Binder variants against staphopain B

The target is staphopain B from Staphylococcus aureus: DQVQYENTLKNFKIREQQFDNSWCAGFSMAALLNATKNTDTYNAHDIMRTLYPEVSEQDLPNCATFPNQMIEYGKSQGRDIHYQEGVPSYNQVDQLTKDNVGIMILAQSVSQNPNDPHLGHALAVVGNAKINDQEKLIYWNPWDTELSIQDADSSLLHLSFNRDYNWYGSMIGY

The starting minibinder is: MSEEEREEEKEVKRAEKEIGEILQEIGELLGLTQEEVEAIKDIMIVVANGSASYLRIIVKNLRIMLEDAKAGKATEKDIVLFQ

Here is the predicted structure of the unmutated complex.
């Protein structure tokens, strides 16, 4: 494969991995804020503790995140977060990433079960690339220890463990 | 069963009832079916796993979402839990 162009958040690093908890948004926000603030002080546990200050340590792994909490947490960290429907275009990701603005993916499982569309997964956009003349987006799934790449014109995320999710929206501003 | 455990169970049942009531109102405003409302409620109750403190925060967030729905600023996506 020929990498013709690559643009990623300068300071993005994978420092954590999601196991047996409901903290995908915590992991994603921590990674994005560490990258865009050029620090290493955010982690998923501390973010989830902030969202749920009175929940026991035994119960905290069960705590998931609502979209309004994502916006309010960002605001508490000095970031003006806004929701945008759908997948941001290749050019939009390129510009936001150059401007050091974090983007969180909001996705929902693709399933025939009517309950599954009400379960979400949050991931971090890392940047964009052009490979063999094809525009790609680069993202981190908190389940993984490596980055993933997909076609920029697709909303279908083929995640690890053969799980498909639909990228239906984005939180922009981390 | 200790007195503390009895109080916890009462708080859990109270919060679960409140979740159902708020979700019913949200569902009516957003045009969700009864099946969808019950499915969303069941997910939240299962995820909370008997934690009164987590249930209380779920209630708090659902009330915010109810106000957004009344203002015409909400969709079904706003009541999705991200795991």
């Amino acid at each position: 494969d020929q990498v013709q162009y690559e643009n990623t958040l300068k300071n993005f690093k994978i420092r954590e991995q999601q196991f047996d908890n409901s903290w995908c948004a915590g992991f994603s926000m921590a990674a994005l804020l560490n990258a865009t603030k050029n620090t290493d002080t955010y982690n998923a546990h501390d973010i989830m503790r902030t969202l749920y200050p009175e929940v026991s340590e035994q119960d905290l792994p069960n705590c998931a995140t609502f979209p309004n909490q994502m916006i309010e947490y960002g605001k508490s960290q000095g970031r003006d977060i806004h929701y945008q429907e759908g997948v941001p275009s290749y050019n939009q990701v390129d510009q936001l990433t150059k401007d050091n603005v974090g983007i969180m993916i909001l996705a929902q499982s693709v399933s025939q079960n009517p309950n599954d569309p009400h379960l979400g997964h949050a991931l971090a956009v890392v940047g964009n690339a052009k490979i063999n003349d094809q525009e790609k987006l680069i993202y981190w799934n908190p389940w993984d220890t490596e980055l993933s790449i997909q076609d920029a014109d697709s909303s279908l995320l083929h995640l690890s463990f053969n799980r498909d999710y639909n990228w239906y929206g984005s939180m922009i501003g981390y | 069963m200790s007195e503390e455990e009895r109080e916890e169970e009462k708080e859990v049942k109270r919060a679960e009832k409140e979740i159902g009531e708020i979700l019913q109102e949200i569902g009516e405003l957003l045009g969700l079916t009864q099946e969808e409302v019950e499915a969303i409620k069941d997910i939240m109750i299962v995820v909370a796993n008997g934690s009164a403190s987590y249930l209380r925060i779920i209630v708090k967030n659902l009330r915010i979402m109810l106000e957004d729905a009344k203002a015409g600023k909400a969709t079904e996506k706003d009541i999705v839990l991200f795991q």

All structures and outcomes here come from computational predictions of the interface, not from measurements.

Would I43V/S53A/V80I/Q83R tighten or loosen the predicted grip? Binder I43 and V80 only graze the target, S53 rests on target V55, and Q83 hydrogen-bonds to target S22. Neither, likely, so the starting design stays. Binder I80 reaches target H118 and Y168, but R83 loses hydrogen bonds to target S22 and C24, perhaps offsetting a gain.

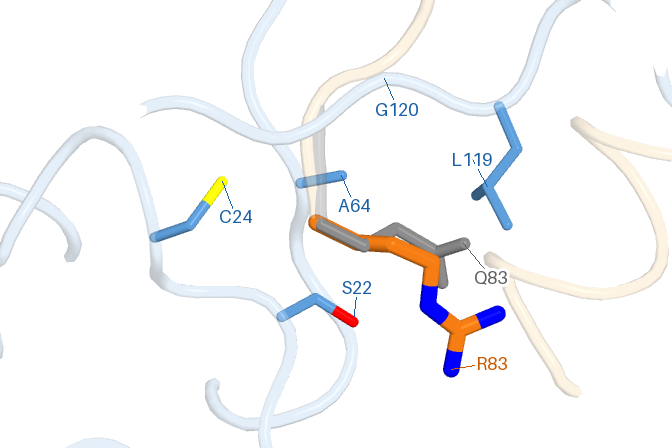
Q83R is shown with the old side chain gray, the new one orange, and target residues including S22, C24 and L119 blue. In every panel, a dashed line is a polar contact in that particular model; some don't hold up in repeat predictions, and the text doesn't count them.

Is F82V predicted to bind more strongly or weakly than the start? Binder F82 nestles among target P67, M70, L106, H121 and Y168. More weakly. Valine keeps the backbone hydrogen bond to target T65 but no longer reaches P67, L106 or Y168, and probably underfills this pocket.

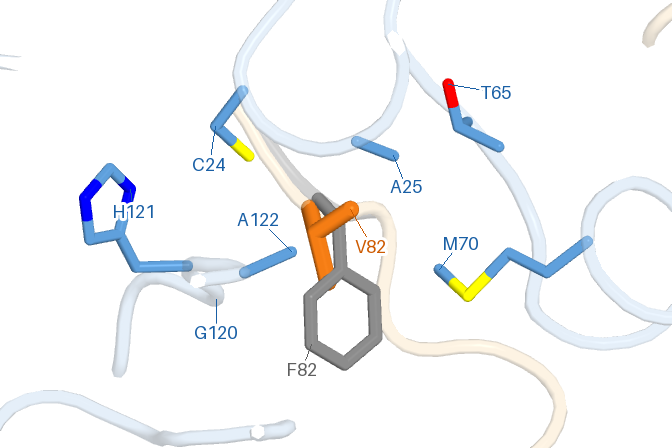
F82V is shown with target T65, M70 and H121.

Weaker or stronger: the binder with V47A/I57V/N61S? Binder V47 brushes target N62, I57 lies against target Y52, and N61 touches target F66 and Q69 while hydrogen-bonding to N68. Neither, by prediction. The smaller residues give up target N68 and Q69 but still meet Y52 and F66, which may suffice.

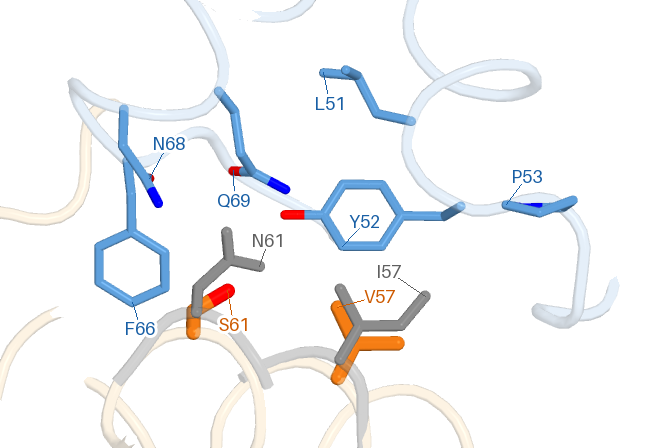
N61S and I57V are shown with target Y52, F66 and N68.

Does V80F count as affinity-enhancing, affinity-reducing or neutral? Binder V80, in the C-terminal tail, skims target P67, H118 and G120. Affinity-reducing, as modelled. The ring meets target Q108, while binder L81 loses its backbone hydrogen bond to target G120, suggesting that the tail is nudged out of place.

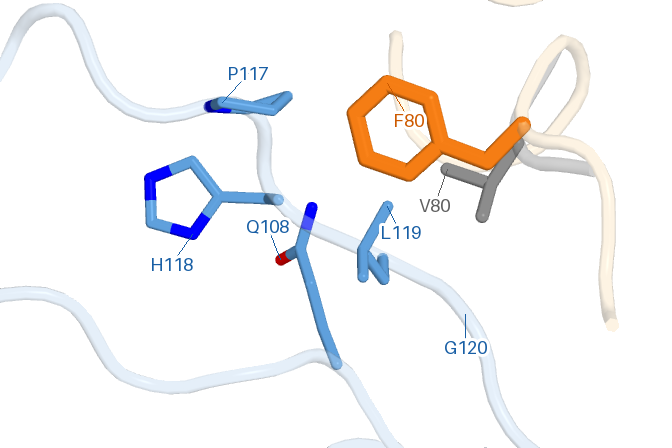
V80F is shown with target Q108, H118 and G120.

Is I43V/S53A/V80I worth synthesizing for tighter binding? It again replaces the binder's lightly engaged I43 and V80, plus S53 beside target V55. Likely yes: predicted binding improves, making this the best design so far. Binder I80 reaches target Y168, and A53 touches target E54 and V55, though no single edit can take credit. Only Q83R separates this from the first variant, so arginine apparently cancels the benefit.

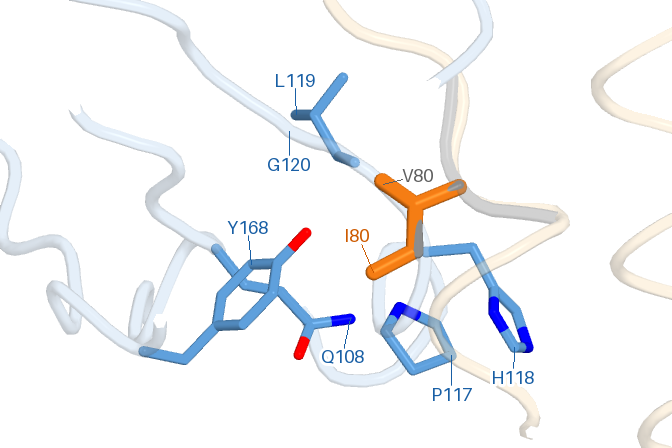
V80I is shown with target H118 and Y168.

Would M44F/I79H/F82Q/Q83E tighten or loosen the grip? Binder M44 leans on target F66, I79 grazes it, F82 fills its pocket, and the Q83 backbone bonds to target Q18, C24 and G120. Loosen it greatly, the prediction says. Binder H79 and E83 find new partners, but Q82 retains only target G120. Losing the pocket's hydrophobic filling is a plausible cause, though the edits are not separated.

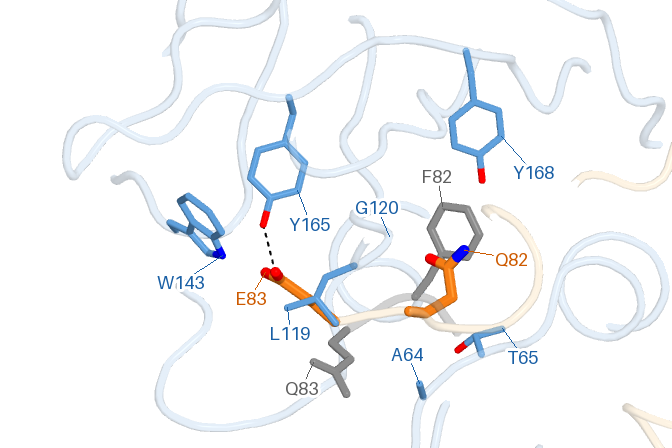
F82Q and Q83E are shown with target T65, G120 and Y165.

Is V47Q/N61T/F82V/Q83W stronger or weaker than the best design so far? Binder V47 lies near target N62, N61 bonds to target N68, F82 occupies the pocket, and Q83 touches target S22. Far weaker, as computed. Binder Q47 gains hydrogen bonds to target S22 and N62, but those to target N68, Q18 and C24 disappear. These losses may compound valine's poor fit in the pocket.

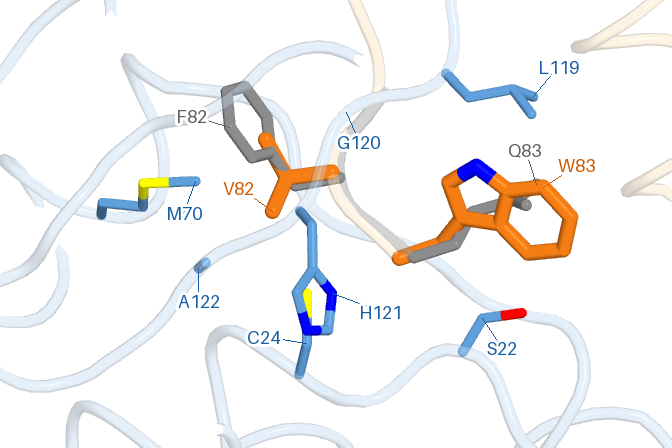
F82V and Q83W are shown with target S22, M70 and H121.

Weaker or stronger: the binder with V46N/N61T? Binder V46 has no lasting target contact, while N61 engages target F66, N68 and Q69. Slightly stronger in prediction, and both edits carry forward. Binder N46 remains unengaged and T61 keeps only target F66, so their own contacts do not explain the gain.

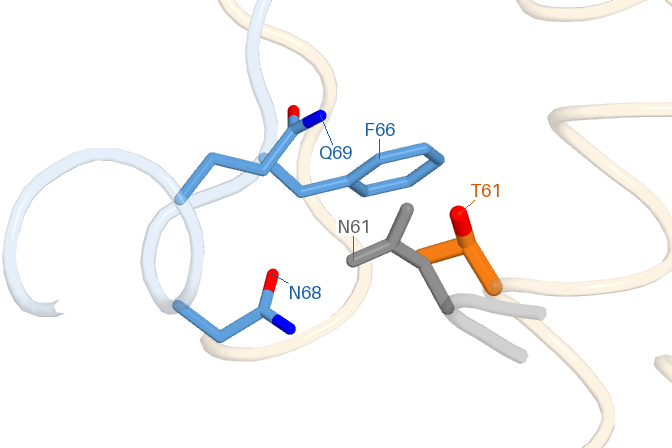
N61T is shown with target F66, N68 and Q69.

Should V47M/N49D/I57T/T61N be classed as enhancing, reducing or neutral for predicted affinity? Binder V47 and N49 brush target N62, I57 meets target Y52, and T61 meets target F66. Slightly enhancing, and it becomes the best design so far. Binder M47 settles against target A64, N61 regains target N68 and Q69, and R56 forms a salt bridge with target E54. Any of these might help.

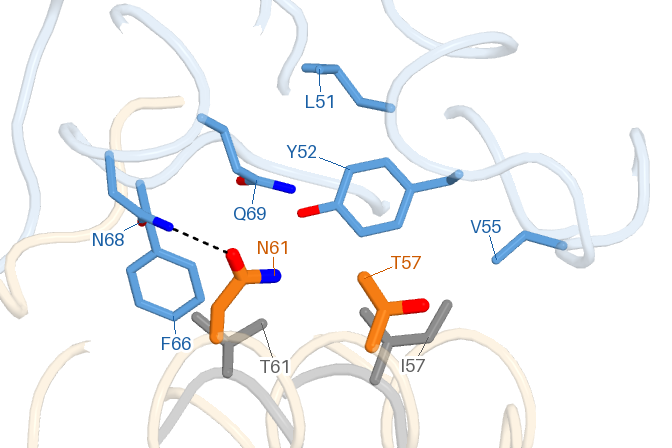
I57T and T61N are shown with target Y52, F66 and N68.

If tighter binding is the goal, is I80Y/Q83L worth making? Binder I80 rests on target Y168, and Q83 on target S22. Probably not; predicted binding looks unchanged. Binder Y80 hydrogen-bonds to target Q108, and L83 preserves the backbone bonds to target Q18 and G120, which may be why leucine is tolerated.

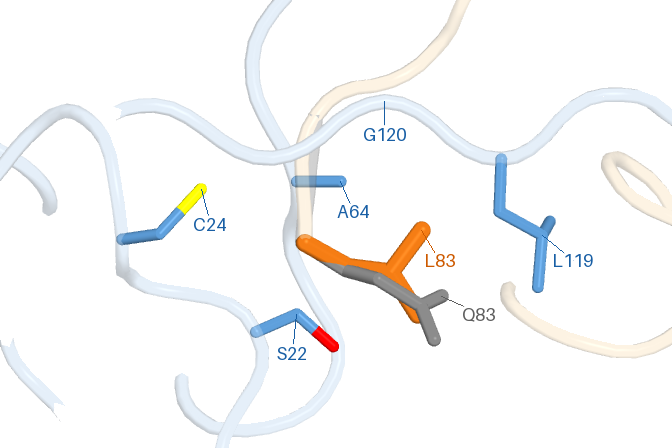
Q83L is shown with target S22, L119 and G120.

Would M44L/S51N/N61S/M65I tighten or loosen the hold? Binder M44, N61 and M65 gather around target F66, and S51 hydrogen-bonds to target D59. Neither is expected. Binder I65 makes only glancing contact, but L44 and S61 still cover target F66 and N51 keeps the hydrogen bond, apparently preserving enough.

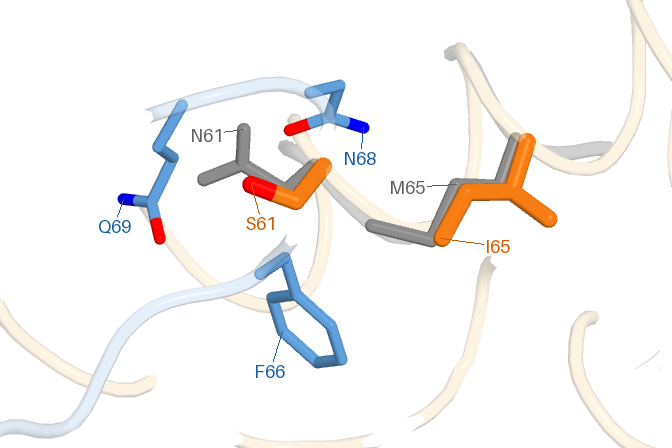
N61S and M65I are shown with target F66, N68 and Q69.

Does I79L make a stronger or weaker binder than the best design so far? Binder I79, in the tail, scarcely reaches target F66. Stronger, by prediction, and the edit is kept. Leucine only grazes target F66 and H118, while binder Y54 gains a hydrogen bond to the backbone of target N62. The benefit may be indirect, with different branching letting the binder settle better.

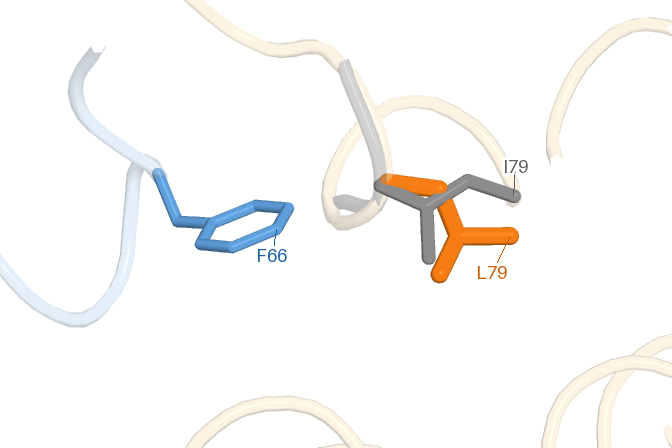
I79L is shown with target F66.

Weaker or stronger: the binder with A53W/Y54V/N61L? Binder A53 touches target E54 and V55, Y54 lies against target Y52 and bonds to the N62 and A64 backbones, and N61 bonds to target N68. Weaker, as modelled. Tryptophan keeps alanine's partners, but those hydrogen bonds all vanish. Since other variants tolerate losing the bond to target N68, removing the tyrosine is the likelier cause, though it is not isolated.

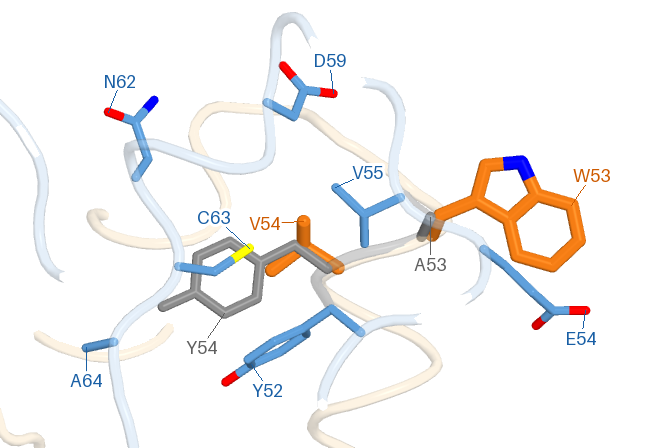
Y54V and A53W are shown with target Y52, V55, N62 and A64.

Is F82H affinity-enhancing, affinity-reducing or neutral? Binder F82 still sits among target P67, M70, L106 and Y168. Neutral in prediction, so phenylalanine stays. Histidine keeps most of the packing and adds hydrogen bonds to target Y168 and the T65 backbone. A flat ring seems to suit this pocket even when polar.

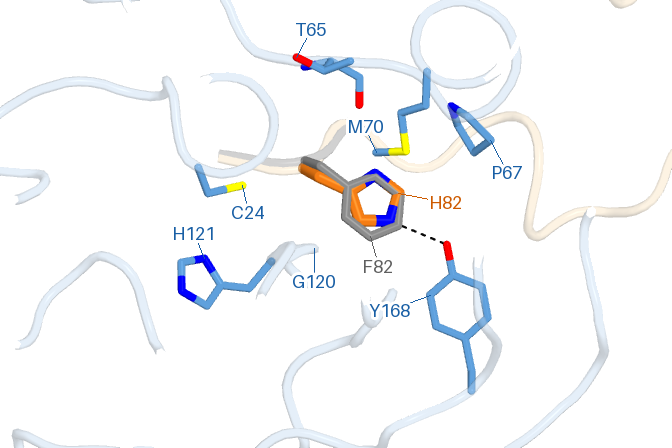
F82H is shown with target T65, P67, M70 and Y168.

Would A39Y/Y54I/I80M/Q83W repay synthesis with tighter binding? Binder A39 skims target N115, Y54 bonds to target N62 and A64, and I80 and Q83 both touch target L119. Probably not; computed binding is about the same. Binder I54 lacks tyrosine's hydrogen bonds, but Y39 spreads along target N115 to H118 and forms its own, possibly compensating.

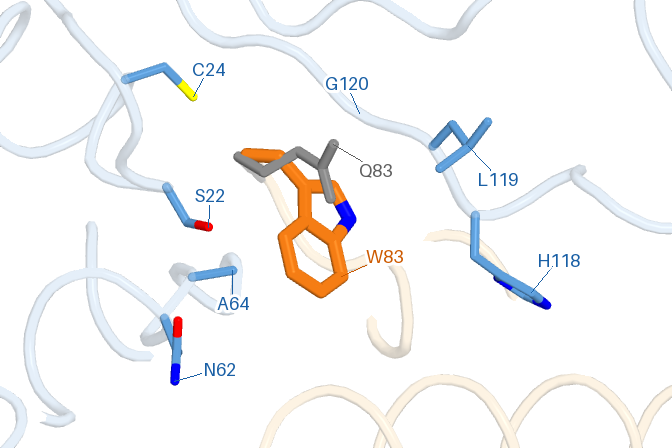
Q83W is shown with target S22, A64 and L119.

Would E7R/S51N tighten or loosen the predicted grip? Binder E7, in the first helix, makes no persistent target contact, and S51 hydrogen-bonds to target D59. Neither, likely. Arginine is equally unengaged, and asparagine appears to serve as an equivalent hydrogen-bond donor.

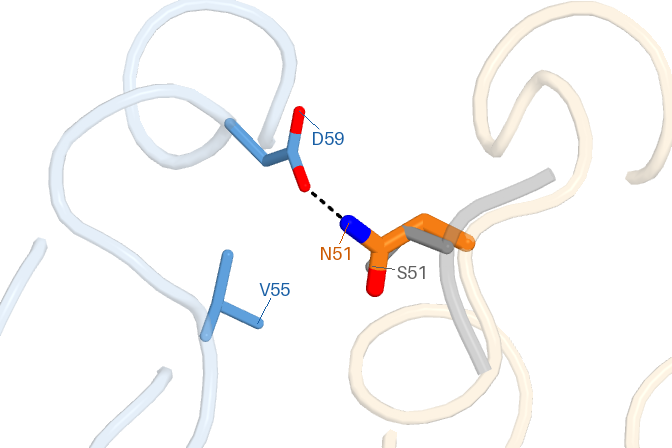
S51N is shown with target V55 and D59.

Is M65I stronger or weaker than the best design so far? Binder M65, in the third helix, rests against target F66. Neither: it is predicted to be about on par. Isoleucine touches the same ring, suggesting that either hydrophobic side chain will do.

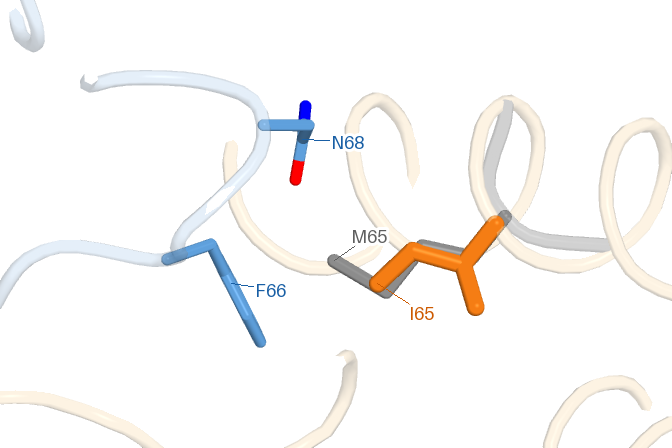
M65I is shown with target F66 and N68.

The best design overall carries I43V/V46N/V47M/N49D/S53A/I57T/I79L/V80I and is predicted to bind far better than the start. Its sequence is: MSEEEREEEKEVKRAEKEIGEILQEIGELLGLTQEEVEAIKDVMINMADGSAAYLRTIVKNLRIMLEDAKAGKATEKDLILFQ

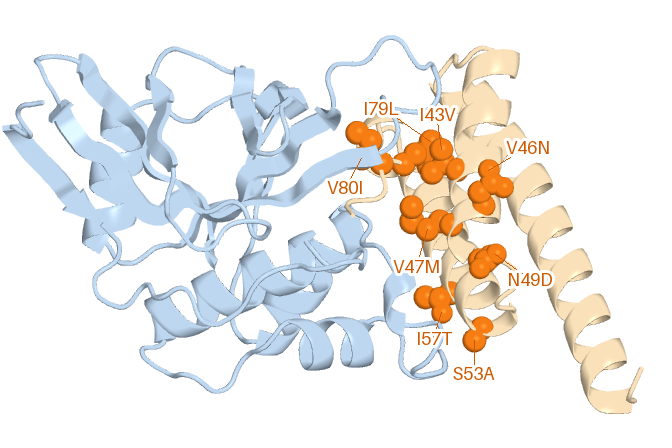
The final complex is shown with the target pale blue, the binder pale orange, and side chains that differ from the start as orange spheres.

What, then, does this target want from a binder? The predictions favor a tail whose backbone, at binder positions 81 to 83, hydrogen-bonds to target Q18, T65, H118 and G120. Binder position 82 does best with a flat ring, phenylalanine or histidine, in the pocket lined by target P67, M70, L106 and Y168. Leucine is favored at binder position 79, and isoleucine at 80 in company with V43 and A53.

Along the helices, the predictions favor binder Y54, which combines packing with hydrogen bonds, and are consistent with hydrophobic cover for target F66 from binder positions 44, 58 and 65. Binder position 51 accepts serine or asparagine opposite target D59, and binder positions 57 and 61 tolerate smaller residues. They argue against valine at binder position 82, phenylalanine at 80 and arginine at 83, and less certainly against glutamine at 82 or removing Y54 without compensating contacts.